This site on a bacterial DUF4886 domain-containing protein poses a mixed chemical problem. A strand offers backbone hydrogen bonds, while the surface around it mingles nonpolar side chains with polar and charged ones. A binder must cover the former without stranding the latter away from water or a partner.

Target sequence: MSSSPTNILFIGNSYTGRNDLPKLLTQLGASAPKPKQIVTHAIIANGMPLRAHWNKGEAVKAMDELPWDYVVLQEQSTLPLKNAARMHESVRLFDAEIKKRKARTVLYLTWARQDAPERQEQLTQAYTSIAEALGAIVAPVGISWQMALQEKPQLSLHEDDKSHPTILGSYLAACVFYAALFHESPVGLWSAVPDLKEEDARLVQRIAWQAVKSIVEVKGE

Starting minibinder, 63 residues: ERRVLAYGLPYEEDGRYYVLVNVYRRGEMVAEIRVEVPGDPDADSLRALSERVARAVLRELER

In silico complex, binder last:
Amino acid sequence: MSSSPTNILFIGNSYTGRNDLPKLLTQLGASAPKPKQIVTHAIIANGMPLRAHWNKGEAVKAMDELPWDYVVLQEQSTLPLKNAARMHESVRLFDAEIKKRKARTVLYLTWARQDAPERQEQLTQAYTSIAEALGAIVAPVGISWQMALQEKPQLSLHEDDKSHPTILGSYLAACVFYAALFHESPVGLWSAVPDLKEEDARLVQRIAWQAVKSIVEVKGE
Amino acid sequence: ERRVLAYGLPYEEDGRYYVLVNVYRRGEMVAEIRVEVPGDPDADSLRALSERVARAVLRELER
């Protein structure tokens, strides 16, 4: 059995909190052939952008509570579209504090509204550009949703409000985090999620792996 | 040291398979390249293709 947990702090809002995404990730990790012991904590506030979390101070204080391996930053759903520069300012502030504590920054690349799928490119650009600048890890959840809906358009990833994730949407996100942080395929892991069809769970496991593997960084010679 | 970040989006259109590779340098998109592929790529093939396209783009930018 592993003797040392992986400690993950989440900072965000309902896109992180809905369906208890951190717990889904913990269950996935426990189901691996070599089980991953994952300890999570989440600083969540409804609708709150990263700058508000920074100003309240609770998130930075939480960074001192455990030796975190990863700190996941999730920006409010529309700010990357409305003002990417402001998002980037906040990410830089958090990243500096995360690096002081020898943890790694993970960017929760979110998804476009169901009624505005064309906005995904802008979201992806906002998150990947700041990730490149800082050497941060990208969890490409939005890219995985894009892939999933291209393959099976009837998948119910968005709730009726066209924004928040269904349990399947959150499960896909958890698979992406597992793949991105452990560099292992989630295919074949725990898939007996209440109210999910086994077929859909297995589909999104595969797609999560594709999304994570598709992202490459290439250096010049 | 020069660096680019890339990712590929696989899709099917009219029975043919493609990957759209997006390439970024310093936070800006520098290329968007569609490549026809023999079939639906698995994760390793998708990564290998994205990397090959990214390297080609980086070499072109150095000219």

The binder's first strand pairs with target V216 and V218, its helix lies against target Q210, K213 and S214, and a loop reaches target E132. All structures and binding effects here are computed, not measured. Each round mutates the parent, the best binder so far.

## Round 1: position 3

Problem: Is R to W at position 3 predicted to hold the target more firmly than the parent does?

Solution: No, far less firmly. In the first strand, R3 forms a salt bridge with target E217 and rests against target K219. Tryptophan is bulky and uncharged, so losing the bridge is a plausible cause, though the variant cannot be placed reliably on the target.

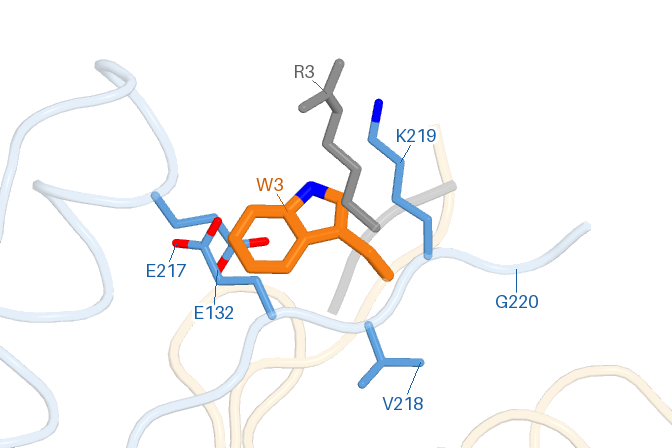
R to W at position 3 near target E132, E217 and K219, with the old side chain gray, the new one orange and target residues blue. These views use one predicted model apiece and draw its polar contacts as dashes; a bond that most other predictions lack is treated as absent in the text.

## Round 2: positions 1 and 6

Problem: Might E to D at position 1, with A to F at position 6, be expected to weaken binding?

Solution: Yes, much poorer binding is expected. E1 has no lasting target contact, whereas A6 pairs its backbone with target V216. No dependable complex emerges. A phenyl ring may crowd the paired strands, but neither mutation is tested alone.

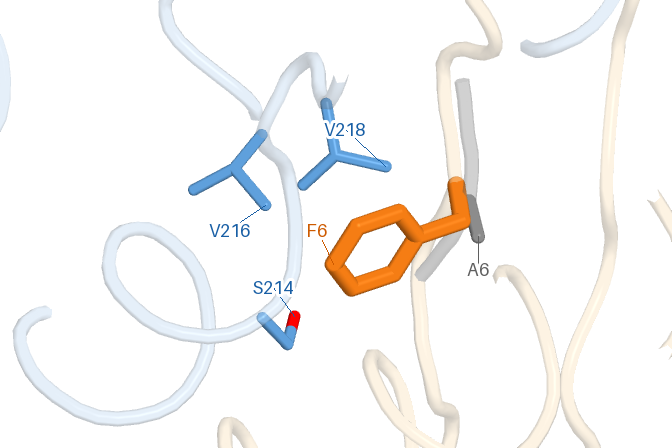
A to F at position 6, with target S214, V216 and V218.

## Round 3: positions 10 and 50

Problem: Is P to W at position 10, with S to Y at position 50, bad news for predicted binding?

Solution: Yes, very bad news. P10 rests on target M147, but W10 only grazes target Q150. In the helix, Y50 presses on target S214 and V216, which serine merely brushes, and P41 loses its backbone hydrogen bond to target Q210. Either large ring might shift the binder.

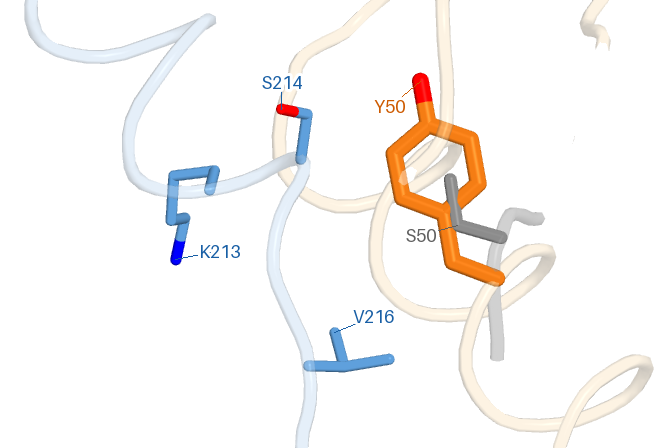
S to Y at position 50, with target K213, S214 and V216.

## Round 4: position 24

Problem: Does Y to F at position 24 leave the target more firmly bound in the prediction?

Solution: Yes, more firmly, and this variant becomes the parent. Both rings reach from the second strand to lie against target Q125. Removing the hydroxyl may spare the cost of partly burying a polar group.

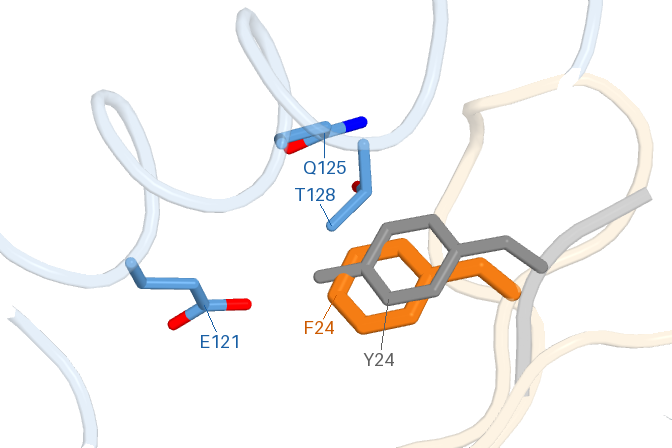
Y to F at position 24, with target E121, Q125 and T128.

## Round 5: position 47

Problem: Might R to H at position 47 be expected to give poorer binding?

Solution: Yes, far poorer binding is expected. From the helix, R47 hydrogen-bonds to the backbone of target K213 and I215 and leans on target V216. The shorter histidine keeps no steady contact. P41 also loses its bond to target Q210, and A43 leaves target W209, suggesting that this end of the helix slips.

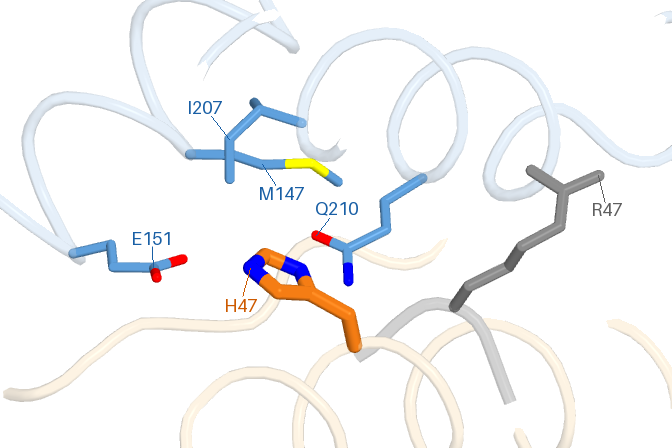
R to H at position 47, with the old binder laid onto the new pose near target M147, E151, I207 and Q210.

## Round 6: position 5

Problem: Is L to V at position 5 bad news for modelled binding?

Solution: Yes, and by a wide margin. L5 extends from the first strand onto target T128 and I215, while V5 only skims target E132 and I215 through E217. Valine suits strands but seems too short to fill this space.

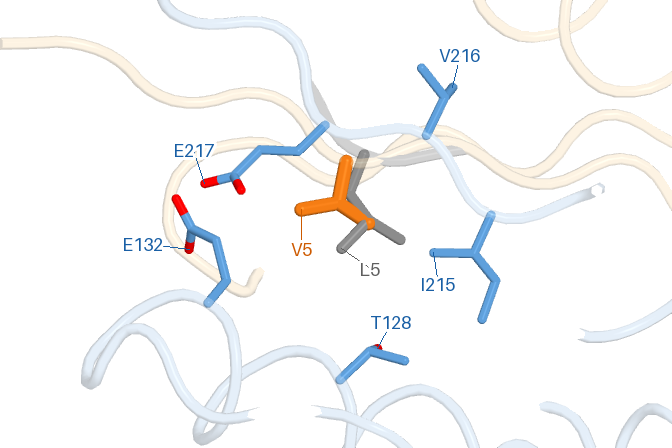
L to V at position 5, with target T128, E132 and I215 through E217.

## Round 7: position 6

Problem: Is the target predicted to be held more firmly after A to N at position 6?

Solution: No, much less firmly. A6 makes a backbone hydrogen bond with target V216, but the variant finds no convincing bound position. A larger, polar side chain probably fits poorly where the strands meet.

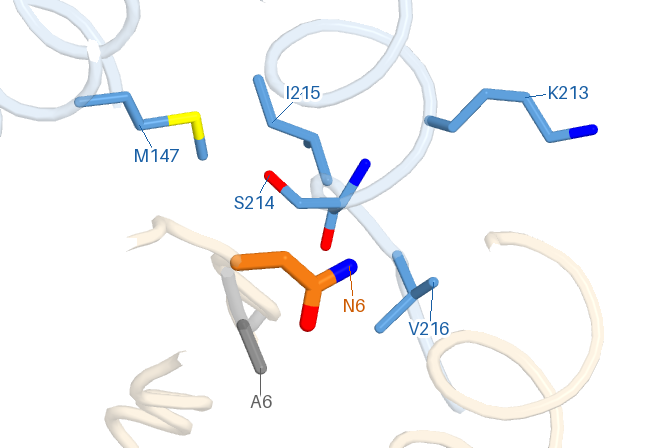
A to N at position 6, with the variant laid onto the parent's pose near target M147 and K213 through V216.

## Round 8: position 8

Problem: Should we expect poorer binding from G to A at position 8?

Solution: Yes, the predicted loss is large. G8, in the first strand, only lightly meets target M147 and S214, yet with alanine the binder's placement becomes uncertain. There may be no room for a methyl group, or the strand may need glycine's backbone freedom.

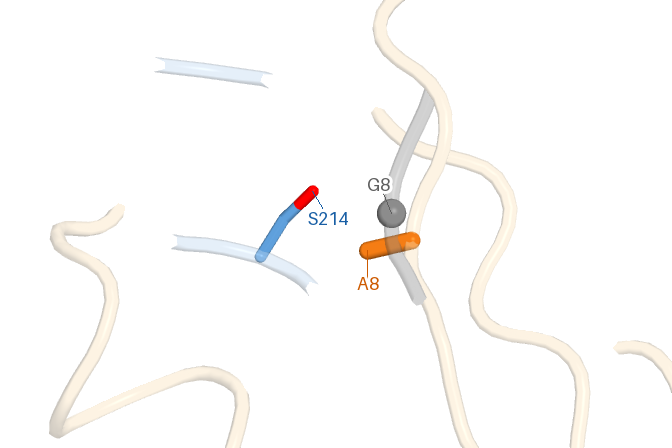
G to A at position 8, with target S214.

## Round 9: position 25

Problem: Is R to S at position 25 bad news for computed binding?

Solution: No, it is good news, and S25 is carried forward. Both residues, at the end of the second strand, just brush target E132, and L5 loses contact with target I215. These contacts do not explain the gain.

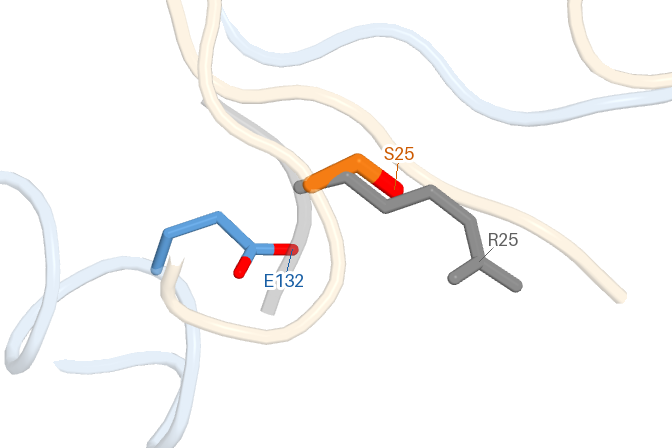
R to S at position 25, with the old binder laid onto the new pose near target E132.

## Round 10: positions 5 and 25

Problem: Does L to F at position 5, with S to H at position 25, tighten the predicted hold on the target?

Solution: No, it loosens it. In this parent, L5 nestles among target T128, A131, E132 and E217. F5 keeps target T128 and trades the others for target I215, while R3 gains contact with target E217. H25 has no stable target contact. The ring at position 5 may fit less well, but either mutation could be responsible.

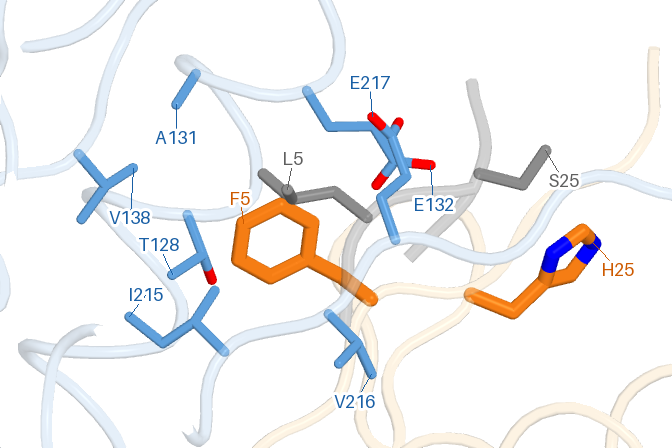
L to F at position 5 and S to H at position 25, with target residues including T128, A131, E132, I215 and E217.

## Round 11: position 3

Problem: Might R to V at position 3 be expected to weaken binding?

Solution: Yes, much weaker binding is expected. Valine touches target E217 but cannot replace arginine's salt bridge to it, and L58 comes away from target V218 and K219. Together with round 1, this suggests that position 3 needs a long, positive side chain.

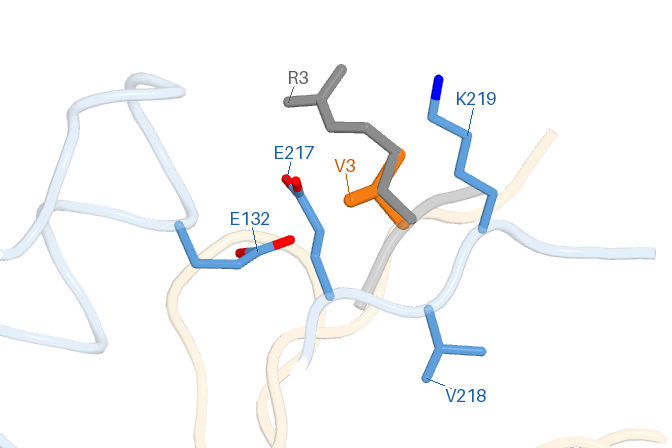
R to V at position 3, with target E132 and E217 through K219.

## Round 12: position 50

Problem: Is S to V at position 50 predicted to leave the target more firmly bound?

Solution: Yes, more firmly, and V50 joins the parent. Serine's hydrogen bond to the backbone of target S214 goes, but valine keeps the contact with target V216, and E51 now settles against that residue too. Better nonpolar cover probably outweighs the lost bond.

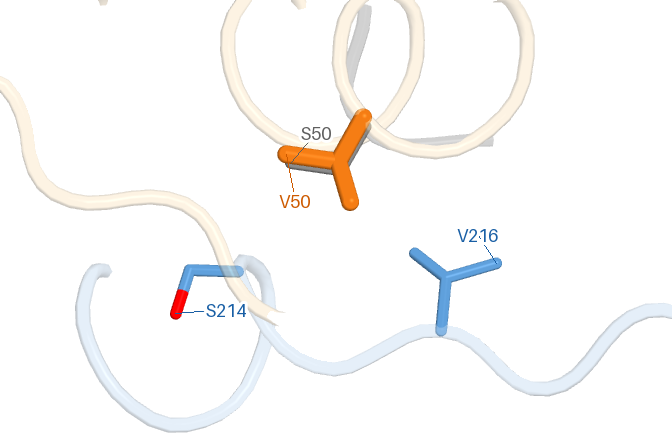
S to V at position 50, with target S214 and V216.

## Round 13: positions 26 and 29

Problem: Is R to E at position 26, with M to E at position 29, bad news for predicted binding?

Solution: No, neither good nor bad, so the parent stays. Loop position 26 bonds to target E132 through its backbone, which may be why charge reversal is tolerated. In the third strand, E29 hydrogen-bonds to target Q125 where methionine rested, and L9 gains contact with target Q146 and M147 as Y7 leaves target I215. These exchanges may cancel.

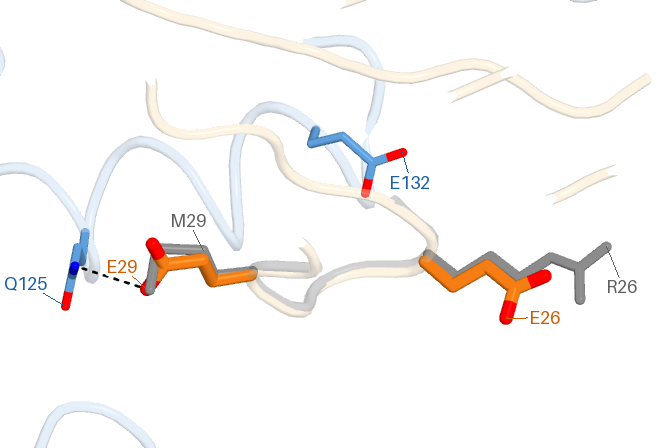
R to E at position 26 and M to E at position 29, with target Q125 and E132.

## Round 14: positions 26 and 47

Problem: Might R to G at position 26, with R to H at position 47, be expected to give poorer binding?

Solution: No, better binding is expected, and both mutations are kept. G26 preserves the backbone bond to target E132. H47 gives up arginine's bond to target I215 but still bonds to the backbone of target K213 and lies against target V216. Y7 leaves target I215 and gains a hydrogen bond to target E121.

Histidine fares very differently in round 5. G26, or the S25 and V50 acquired since, may help it fit, so neither new mutation can take sole credit.

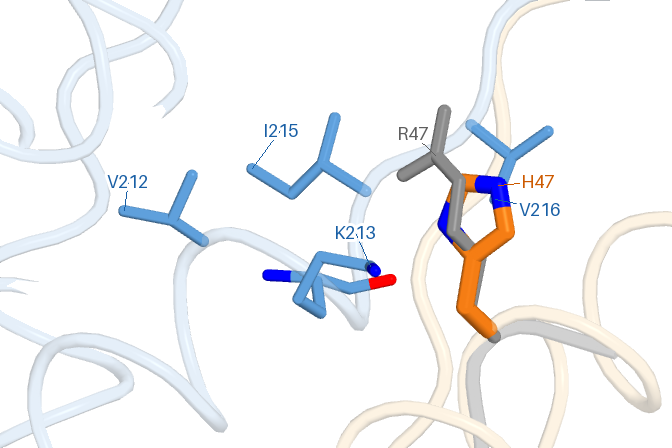
R to H at position 47, with target V212, K213, I215 and V216.

## Round 15: position 22

Problem: Is N to T at position 22 bad news for modelled binding?

Solution: No, it makes little difference, and the parent stays. In the second strand, N22 hydrogen-bonds to target E121, whereas threonine only grazes target E121 and Q125. M29 also loses contact with target Q125. The hydrogen bond may be worth little because water can replace it.

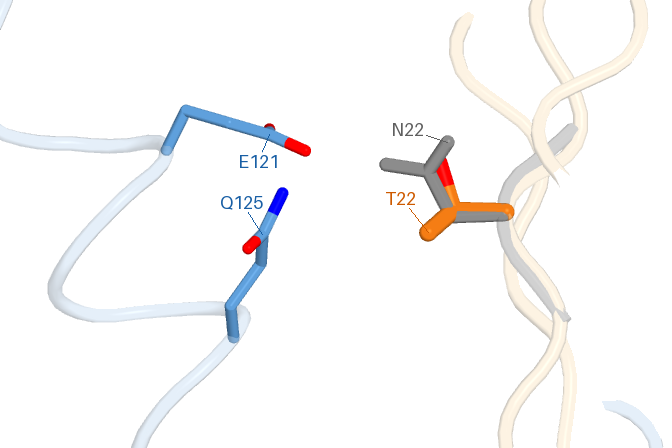
N to T at position 22, with target E121 and Q125.

## What this target wants

The best design comes from round 14. It carries F24, S25, G26, H47 and V50, and is predicted to bind far better than the start.

Final sequence: ERRVLAYGLPYEEDGRYYVLVNVFSGGEMVAEIRVEVPGDPDADSLHALVERVARAVLRELER

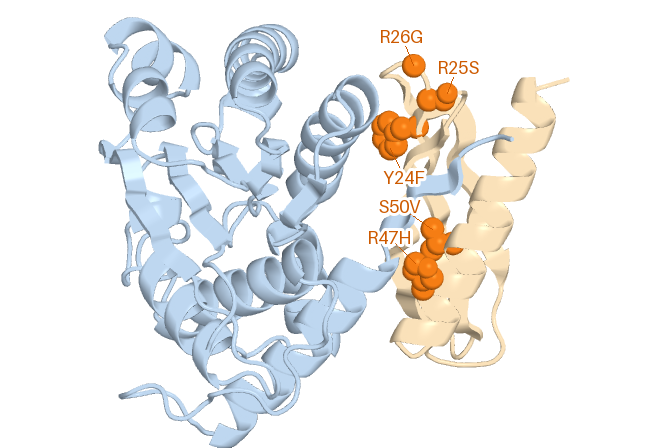
The final complex, with the target pale blue, the binder pale orange and side chains that differ from the start as orange spheres.

The predictions favor a binder whose backbone at positions 2, 4, 6 and 8 pairs with target G220, V218, V216 and S214. Along that stretch, they favor arginine at 3 for target E217, leucine at 5 against target T128 and its neighbors, and very small residues at 6 and 8, namely alanine and glycine.

On either side, they prefer phenylalanine at 24 over the target helix around Q125, serine at 25, and a compact nonpolar valine at 50 against target V216. Position 47 should reach the backbone of target K213, which histidine does only in some settings. Positions 22, 26 and 29 appear more tolerant.

They argue against uncharged replacements at 3, shortening 5 and enlarging 6 or 8. Large rings at 5, 10 and 50 are also suspect, though each appears only alongside another mutation.